Designing a helical minibinder against YegP

The target was the UPF0339 protein YegP, and the sequence used may represent one domain of it.

Target sequence: MALGHYEIKKAKNGQYHFNLKASNGEIILSSEMYASKASAENGIASVQSNSPQESQYELKHNTKNEPYFVLKAKNHQVIGVSESYSSPTAAKNGIASVMKNGLSTVIKDLTL

Starting minibinder, 94 residues: SPEREYEREFFEQLDDATVEFRARREAIRAQGRAGSPEGRRMSRVKEVAIRIRLMGPNPADPEALRAPLREIRDLARSLGLDSFVRFGEDMLRR

This is the structural model for those sequences.
Amino acid sequence: MALGHYEIKKAKNGQYHFNLKASNGEIILSSEMYASKASAENGIASVQSNSPQESQYELKHNTKNEPYFVLKAKNHQVIGVSESYSSPTAAKNGIASVMKNGLSTVIKDLTL
Amino acid sequence: SPEREYEREFFEQLDDATVEFRARREAIRAQGRAGSPEGRRMSRVKEVAIRIRLMGPNPADPEALRAPLREIRDLARSLGLDSFVRFGEDMLRR
């Protein structure tokens, strides 16, 4: 039973961010931008601790009324955002995927 | 107001482009080409589009949006994703 992994990346502007990937390589959650790698690593820890809790997800809708979700920390800060999905069922499957894969302890540091 | 109209246009164009993108990604996946160079470029479009949505039309540093807009425009050109090309071009003119 393979879990996905986190990837830490450095953007051209020097800020850091991470993605959570499922085992098939698909990005299932993307973070905000951070000023430091340490802050991005703290963000990963926050996703690891909050992702198992369904109450920390919020469904939102884009201008085409398509669902996407955010994952929030206990302080209500958005710590990750999904792609937009074509249906509520697809979005619910995306949440389930993040609940499972967010537990991963595998972090690939692409900034080295 | 001009600011509200700009914000509306930003999200409407982003969302239009996302619909086109999703249809193309599904076609590539159905053909078993998700791992191809084209499929990997599609995955990068998804990543950049998610980041653009999170940043929004009015980031604290207005220059921060320009690099991801250029990237998604260029990726979209290479993939024939006309709506993302238009989105990138329109937003970069501002």

The site spanned strands and loops of the target, mixing acidic residues (Glu26, Glu66, Glu83), lysines (Lys9, Lys12, Lys64) and hydrophobic side chains (Ile27, Met33, Val81). The starting binder met it with helices 1 and 2. All structures and effects on binding described here were computed, not measured. Each round made changes to the current lead, the best binder up to that point, and was judged against it.

1. The change p.Thr18Val scored above the starting design and became the current lead. Both side chains at this helix 1 position only grazed target Ser84. Elsewhere, binder Ile50 gained packing against target Val81, while binder Arg22 lost it against target Tyr85. Replacing a hydroxyl with a methyl group may have adjusted how the helices sat, but the local contact did not explain the gain.

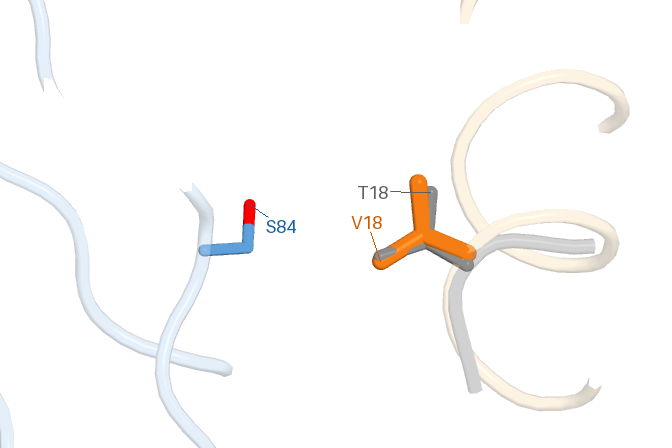
The change p.Thr18Val beside target Ser84, with the old side chain in gray, the new one in orange and the target in blue. Dashes in these pictures mark polar contacts in a single prediction; some don't hold up in repeat predictions, and the text doesn't count them.

2. The pair p.Arg22Glu + p.Arg25Tyr gave a poorer predicted binder and was dropped. In helix 1, Arg22 had formed a salt bridge with target Glu66 and a hydrogen bond to the target backbone at Ser84, while Arg25 had paired with target Glu83. The binder now adopted another pose, with its Glu22 near the like-charged target Glu32 and its Tyr25 brushing target Gln77. Losing positive charge opposite acidic partners was a likely cause.

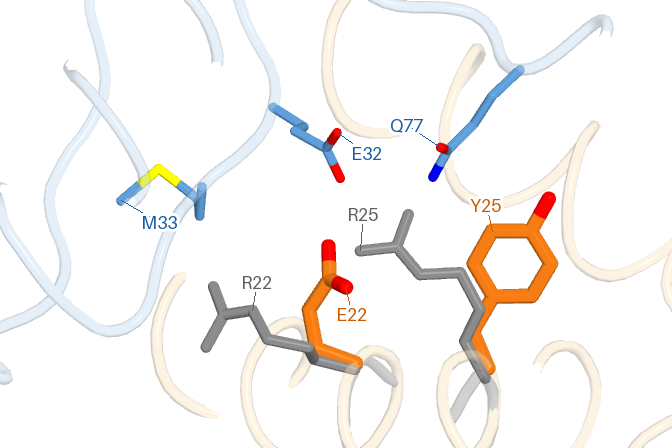
The changes p.Arg22Glu + p.Arg25Tyr with target Glu32, Met33 and Gln77, the old binder superposed on the new pose.

3. With p.Glu26Asp + p.Ala64Leu, the design scored above the current lead and replaced it. Binder position 26, in helix 1, made no lasting target contact in either form. In helix 3, Ala64 had skimmed target Asn13, and the larger leucine also reached lightly to target Gln15. Extra nonpolar surface may have helped, although neither change was tested alone.

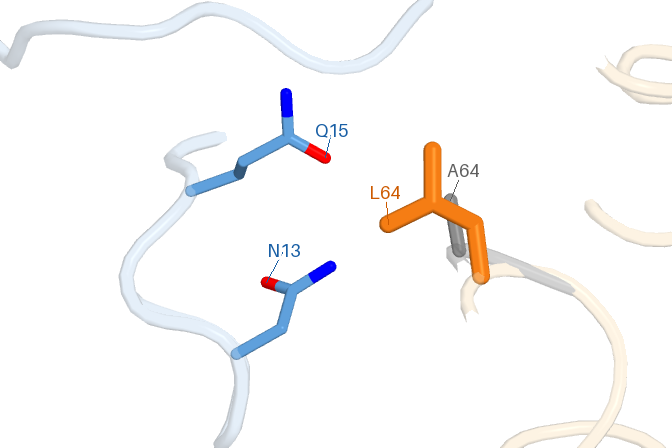
The change p.Ala64Leu with target Asn13 and Gln15.

4. The combination p.Asp15Thr + p.Lys46Asp scored far below the current lead and was discarded. Binder Asp15 had hydrogen-bonded to target Thr63, including its backbone. Lys46, in helix 2, had formed salt bridges with target Glu26 and Glu83 and a hydrogen bond to the backbone of target Ile27. The variant could not be placed reliably on the target. An aspartate between acidic residues would plausibly be repelled, though losing Asp15 may also have mattered.

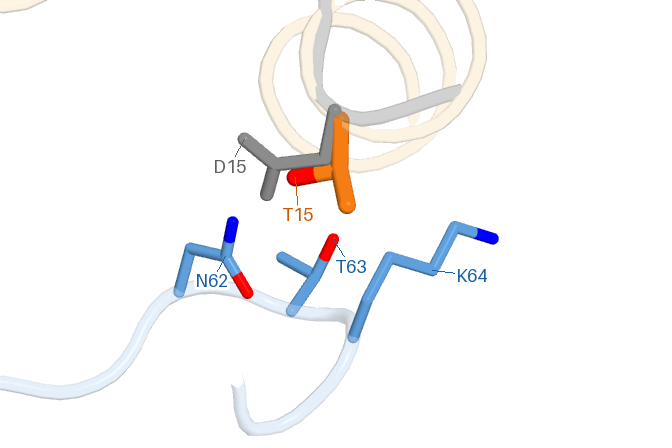
The change p.Asp15Thr with target Asn62, Thr63 and Lys64, the variant superposed on the earlier pose.

5. Introducing p.Val48Ile + p.Ala67Glu produced a better predicted binder, and both changes were kept. Position 48, in helix 2, had no persistent target contact before or after. In helix 3, Glu67 lay against target Lys12, where alanine had made no stable contact. A longer, acidic side chain suited a lysine neighbour, but an internal contribution from Ile48 could not be excluded.

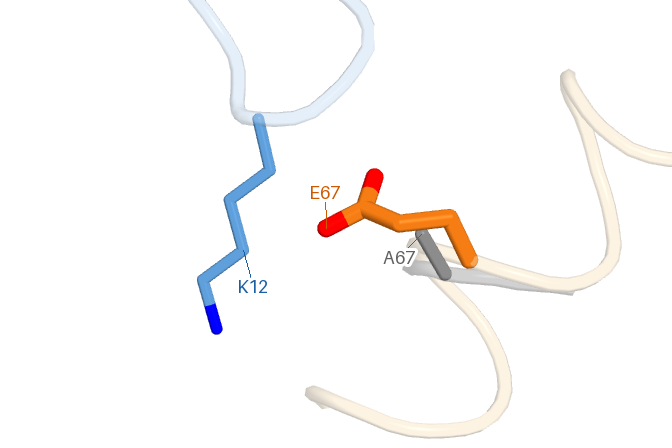
The change p.Ala67Glu with target Lys12.

6. The variant p.Asp15Gln + p.Arg25Tyr + p.Ile50Tyr was a far poorer predicted binder and was set aside. Ile50, in helix 2, had nestled among target Ser30, Val81, Ser82 and Glu83, where a tyrosine ring may have been too bulky. The other changes replaced the binder's partners for target Thr63 and Glu83. No dependable pose emerged, so the cause remained uncertain.

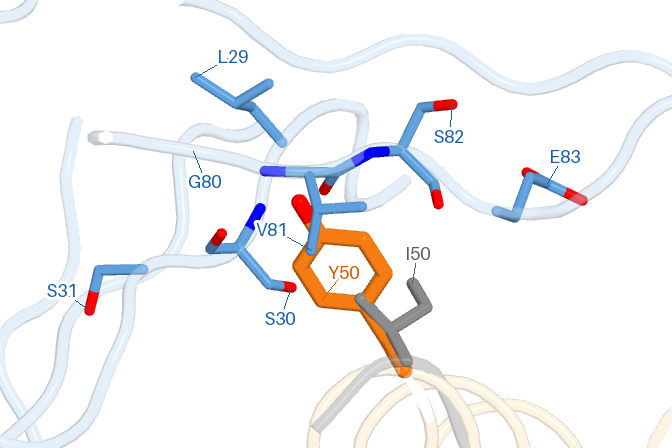
The change p.Ile50Tyr with target Ser30, Val81, Ser82 and Glu83, the variant superposed on the earlier pose.

7. The pair p.Glu12Arg + p.Glu71Ala scored about level with the current lead and was not adopted. In helix 1, Glu12 had rested against target Thr63, which arginine only grazed. Packing against target Lys64 passed from binder Asp16 to Val19, and position 71 in helix 3 had no stable target contact either way. The glutamate's contact with target Thr63 therefore seemed dispensable.

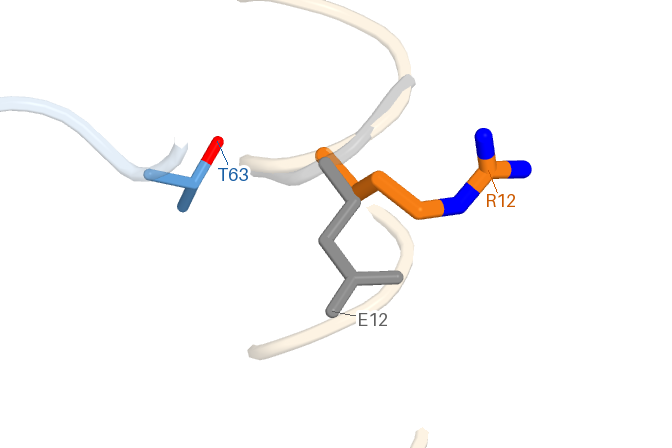
The change p.Glu12Arg with target Thr63.

8. With p.Phe11Glu + p.Arg22Gln + p.Arg51Val, the design scored far below the current lead and was rejected. The binder shifted, so that its Glu11 paired with target Lys12 and its Gln22 hydrogen-bonded to target Gln15 and the Met33 backbone. In helix 2, Arg51 had lain against target Met33, whereas valine merely brushed target Val81. The new polar contacts apparently did not make up for those of the arginines.

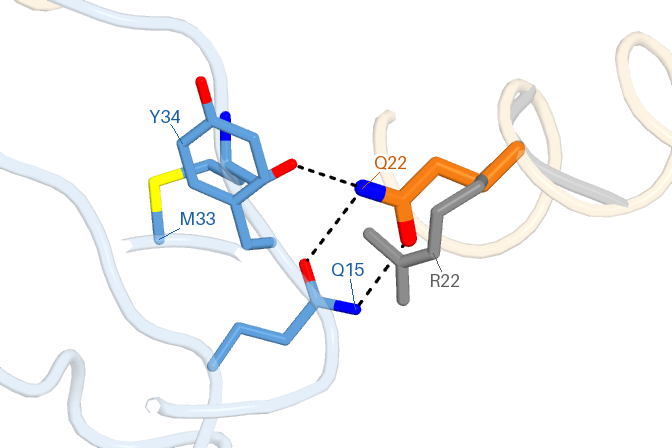
The change p.Arg22Gln with target Gln15, Met33 and Tyr34, the old binder superposed on the new pose.

9. The changes p.Phe11Val + p.Arg22Leu yielded a far poorer predicted binder and were not kept. Binder Phe11 had only skimmed target Thr63, and valine found no lasting partner. In an altered pose, binder Leu22 sat loosely by target Gln15, Glu32 and Met33. Leucine could supply neither the charge nor the hydrogen bonding of arginine, a likely reason for the loss, although Phe11 might also have supported the binder's fold.

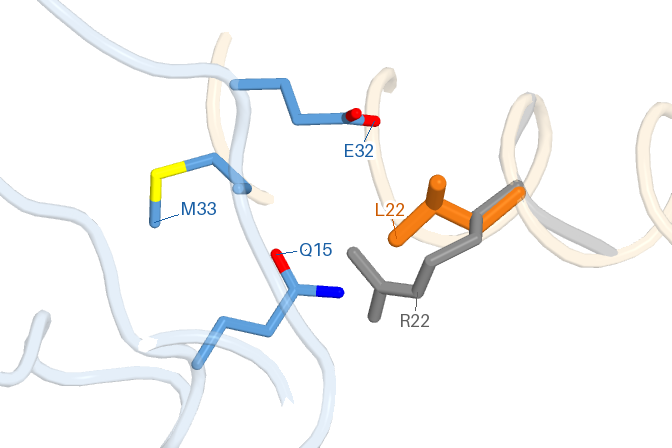
The change p.Arg22Leu with target Gln15, Glu32 and Met33, the old binder superposed on the new pose.

10. The combination p.Arg22Tyr + p.Glu47Gly + p.Glu67Ser scored far below the current lead, which stood. Binder Tyr22 hydrogen-bonded to target Glu83, leaving the link to target Glu66 broken. In helix 2, Glu47 had formed a salt bridge with target Lys9 and a hydrogen bond with target Asn19, whereas glycine scarcely reached target Ile27 and Ser30. Binder Ser67 met target Asn13 instead of Lys12. Lost charge pairs and a helix-weakening glycine could each have contributed.

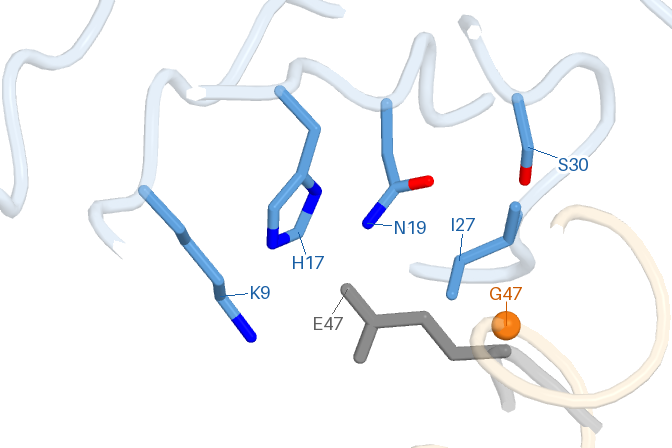
The change p.Glu47Gly with target Lys9, His17, Asn19, Ile27 and Ser30.

11. The single change p.Lys46His made a far poorer predicted binder and was discarded. Histidine still leaned on target Glu83 but lost the salt bridges to target Glu26 and Glu83, along with the packing and backbone hydrogen bond at target Ile27. This round isolated position 46 and suggested that a shorter, mostly neutral ring could not replace lysine's reach and charge.

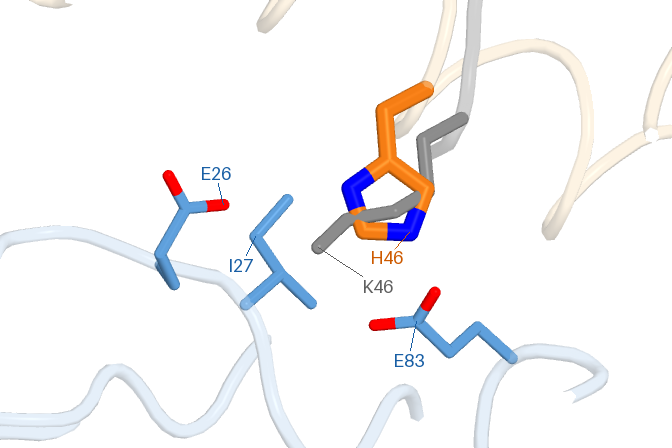
The change p.Lys46His with target Glu26, Ile27 and Glu83.

12. The variant p.Glu12Arg + p.Pro68Lys + p.Gly80Arg scored above the current lead and took its place. Binder Arg12 only grazed target Thr63, and neither position 68 (helix 3) nor position 80 (a loop) engaged the target steadily. Elsewhere, binder Val19 and Leu64 gained packing against target Lys64 and Ala11, respectively, and binder Arg51 hydrogen-bonded to the backbone of target Ser31. Binder Asp16 and Glu47 lost some packing. Since p.Glu12Arg had brought no gain in the pair of round 7, an indirect effect of the other changes seemed plausible, perhaps from removing a helical proline.

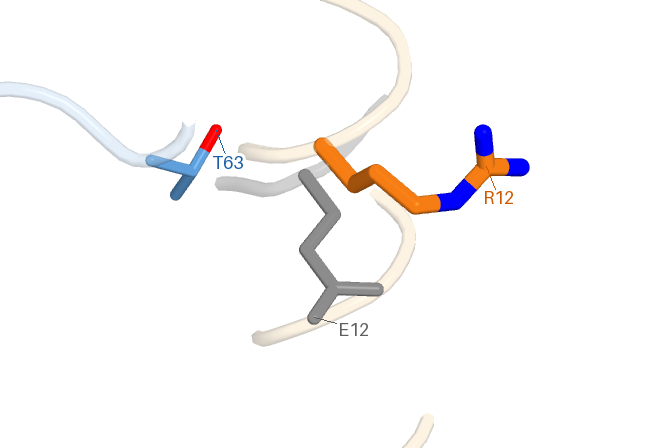
The change p.Glu12Arg beside target Thr63.

13. The pair p.Asp15Ser + p.Arg25His scored below the current lead and was dropped. In a different pose, binder Ser15 lay by target Asn13 and hydrogen-bonded through its backbone to target Gln15, while binder His25 brushed target Gln77. The former links to target Thr63 and Glu83 had probably helped to position helix 1, though their shares could not be separated.

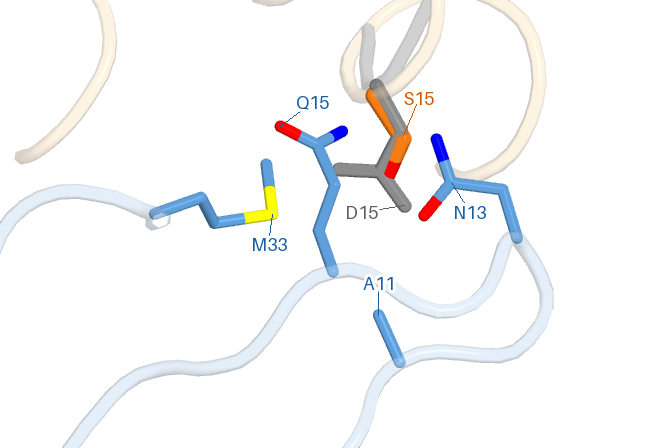
The change p.Asp15Ser with target Ala11, Asn13, Gln15 and Met33, the old binder superposed on the new pose.

14. Introducing p.Arg12Tyr + p.Glu47Gln + p.Leu54Asn gave a far poorer predicted binder, which was not retained. Binder Tyr12 hydrogen-bonded to target Lys64. Binder Gln47 made a hydrogen bond to target Lys9 in place of the salt bridge and lost the bond to target Asn19. In helix 2, Asn54 bonded to the backbone of target Ser31, whereas leucine had covered target Val81. The added hydrogen bonds apparently did not repay the lost charge pairing and hydrophobic contact.

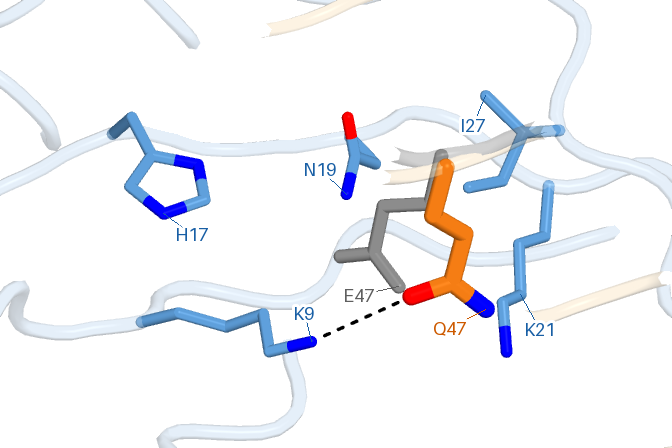
The change p.Glu47Gln with target Lys9, His17, Asn19, Lys21 and Ile27.

15. The change p.Arg51Ala scored below the current lead and was rejected. Binder Arg51 had lain against target His17 and Met33 and hydrogen-bonded to target His17 and the Ser31 backbone. Alanine sustained none of these contacts, suggesting that both the long chain and its polar tip were useful.

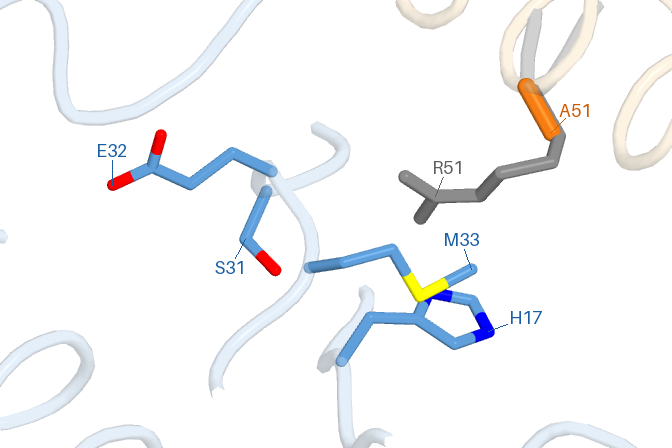
The change p.Arg51Ala with target His17, Ser31, Glu32 and Met33.

16. At the same position, p.Arg51Glu scored far below the current lead and was set aside. Glutamate kept the packing and hydrogen bond with target His17 but not the contacts with target Ser31 and Met33. Because it retained more contact than alanine yet fared worse, its negative charge was the likely liability, possibly through repulsion from target Glu32.

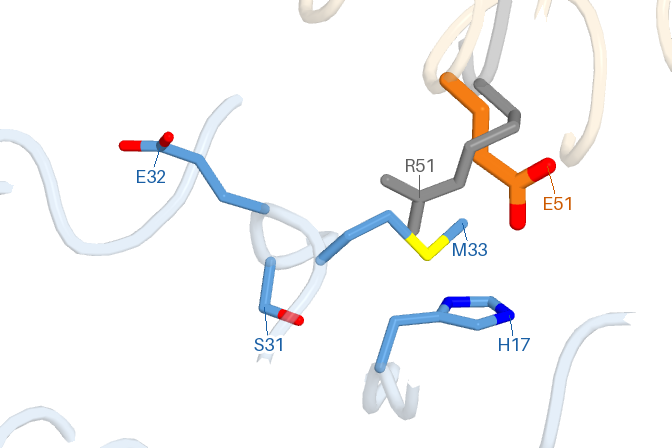
The change p.Arg51Glu with target His17, Ser31, Glu32 and Met33.

17. The variant p.Arg22Gly + p.Lys68Gln was a far poorer predicted binder, leaving the current lead in place. Glycine lost the arginine's contacts with target Glu66, Ser84 and Ser86 and may have loosened helix 1. Binder position 68 still had no stable target partner, but neighbouring Glu67 lost its salt bridge to target Lys12. New contacts along helix 2 evidently did not compensate.

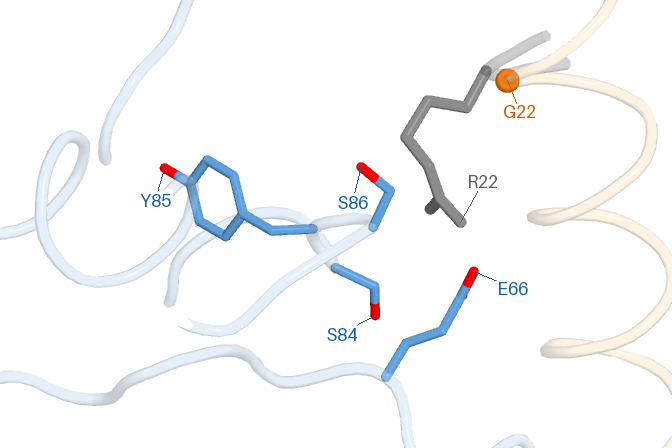
The change p.Arg22Gly with target Glu66, Ser84, Tyr85 and Ser86.

The best design overall came from round 12 and carried p.Glu12Arg + p.Thr18Val + p.Glu26Asp + p.Val48Ile + p.Ala64Leu + p.Ala67Glu + p.Pro68Lys + p.Gly80Arg. It was a far better predicted binder than the start, with a confidently modelled interface.

Final sequence: SPEREYEREFFRQLDDAVVEFRARRDAIRAQGRAGSPEGRRMSRVKEIAIRIRLMGPNPADPELLREKLREIRDLARSLRLDSFVRFGEDMLRR

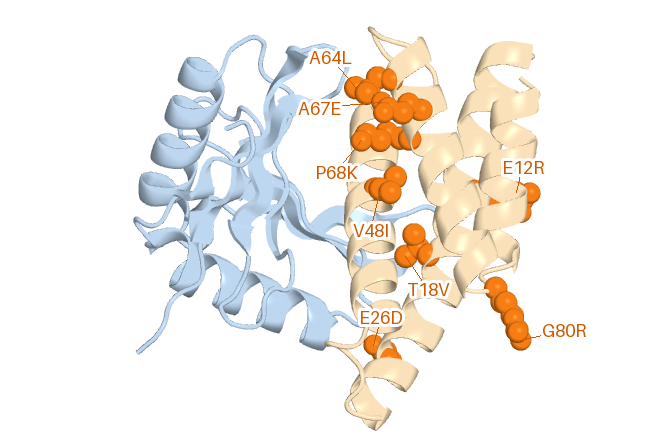
The final complex, with the target in pale blue, the binder in pale orange and side chains that differ from the start as orange spheres.

For this target, the predictions favored long, positively charged binder side chains: Lys46 between target Glu26 and Glu83, Arg51 against target His17 and Met33, Arg22 at target Glu66, and Arg25 at target Glu83. Single changes supported Lys46 and Arg51 directly, whereas the evidence for Arg22 and Arg25 came from combinations. Combined changes also favored keeping binder Asp15 at target Thr63, binder Glu47 at target Lys9, and the aliphatic binder residues Ile50 and Leu54 near target Glu83 and Val81. The designs that improved left all these residues intact and altered their surroundings, including helix 3, where nonpolar Leu64 and acidic Glu67 met target Ala11 to Asn13. The predictions disfavored neutralizing or reversing those key charges and, less certainly, placing a bulky ring at binder position 50 or a polar side chain at position 54.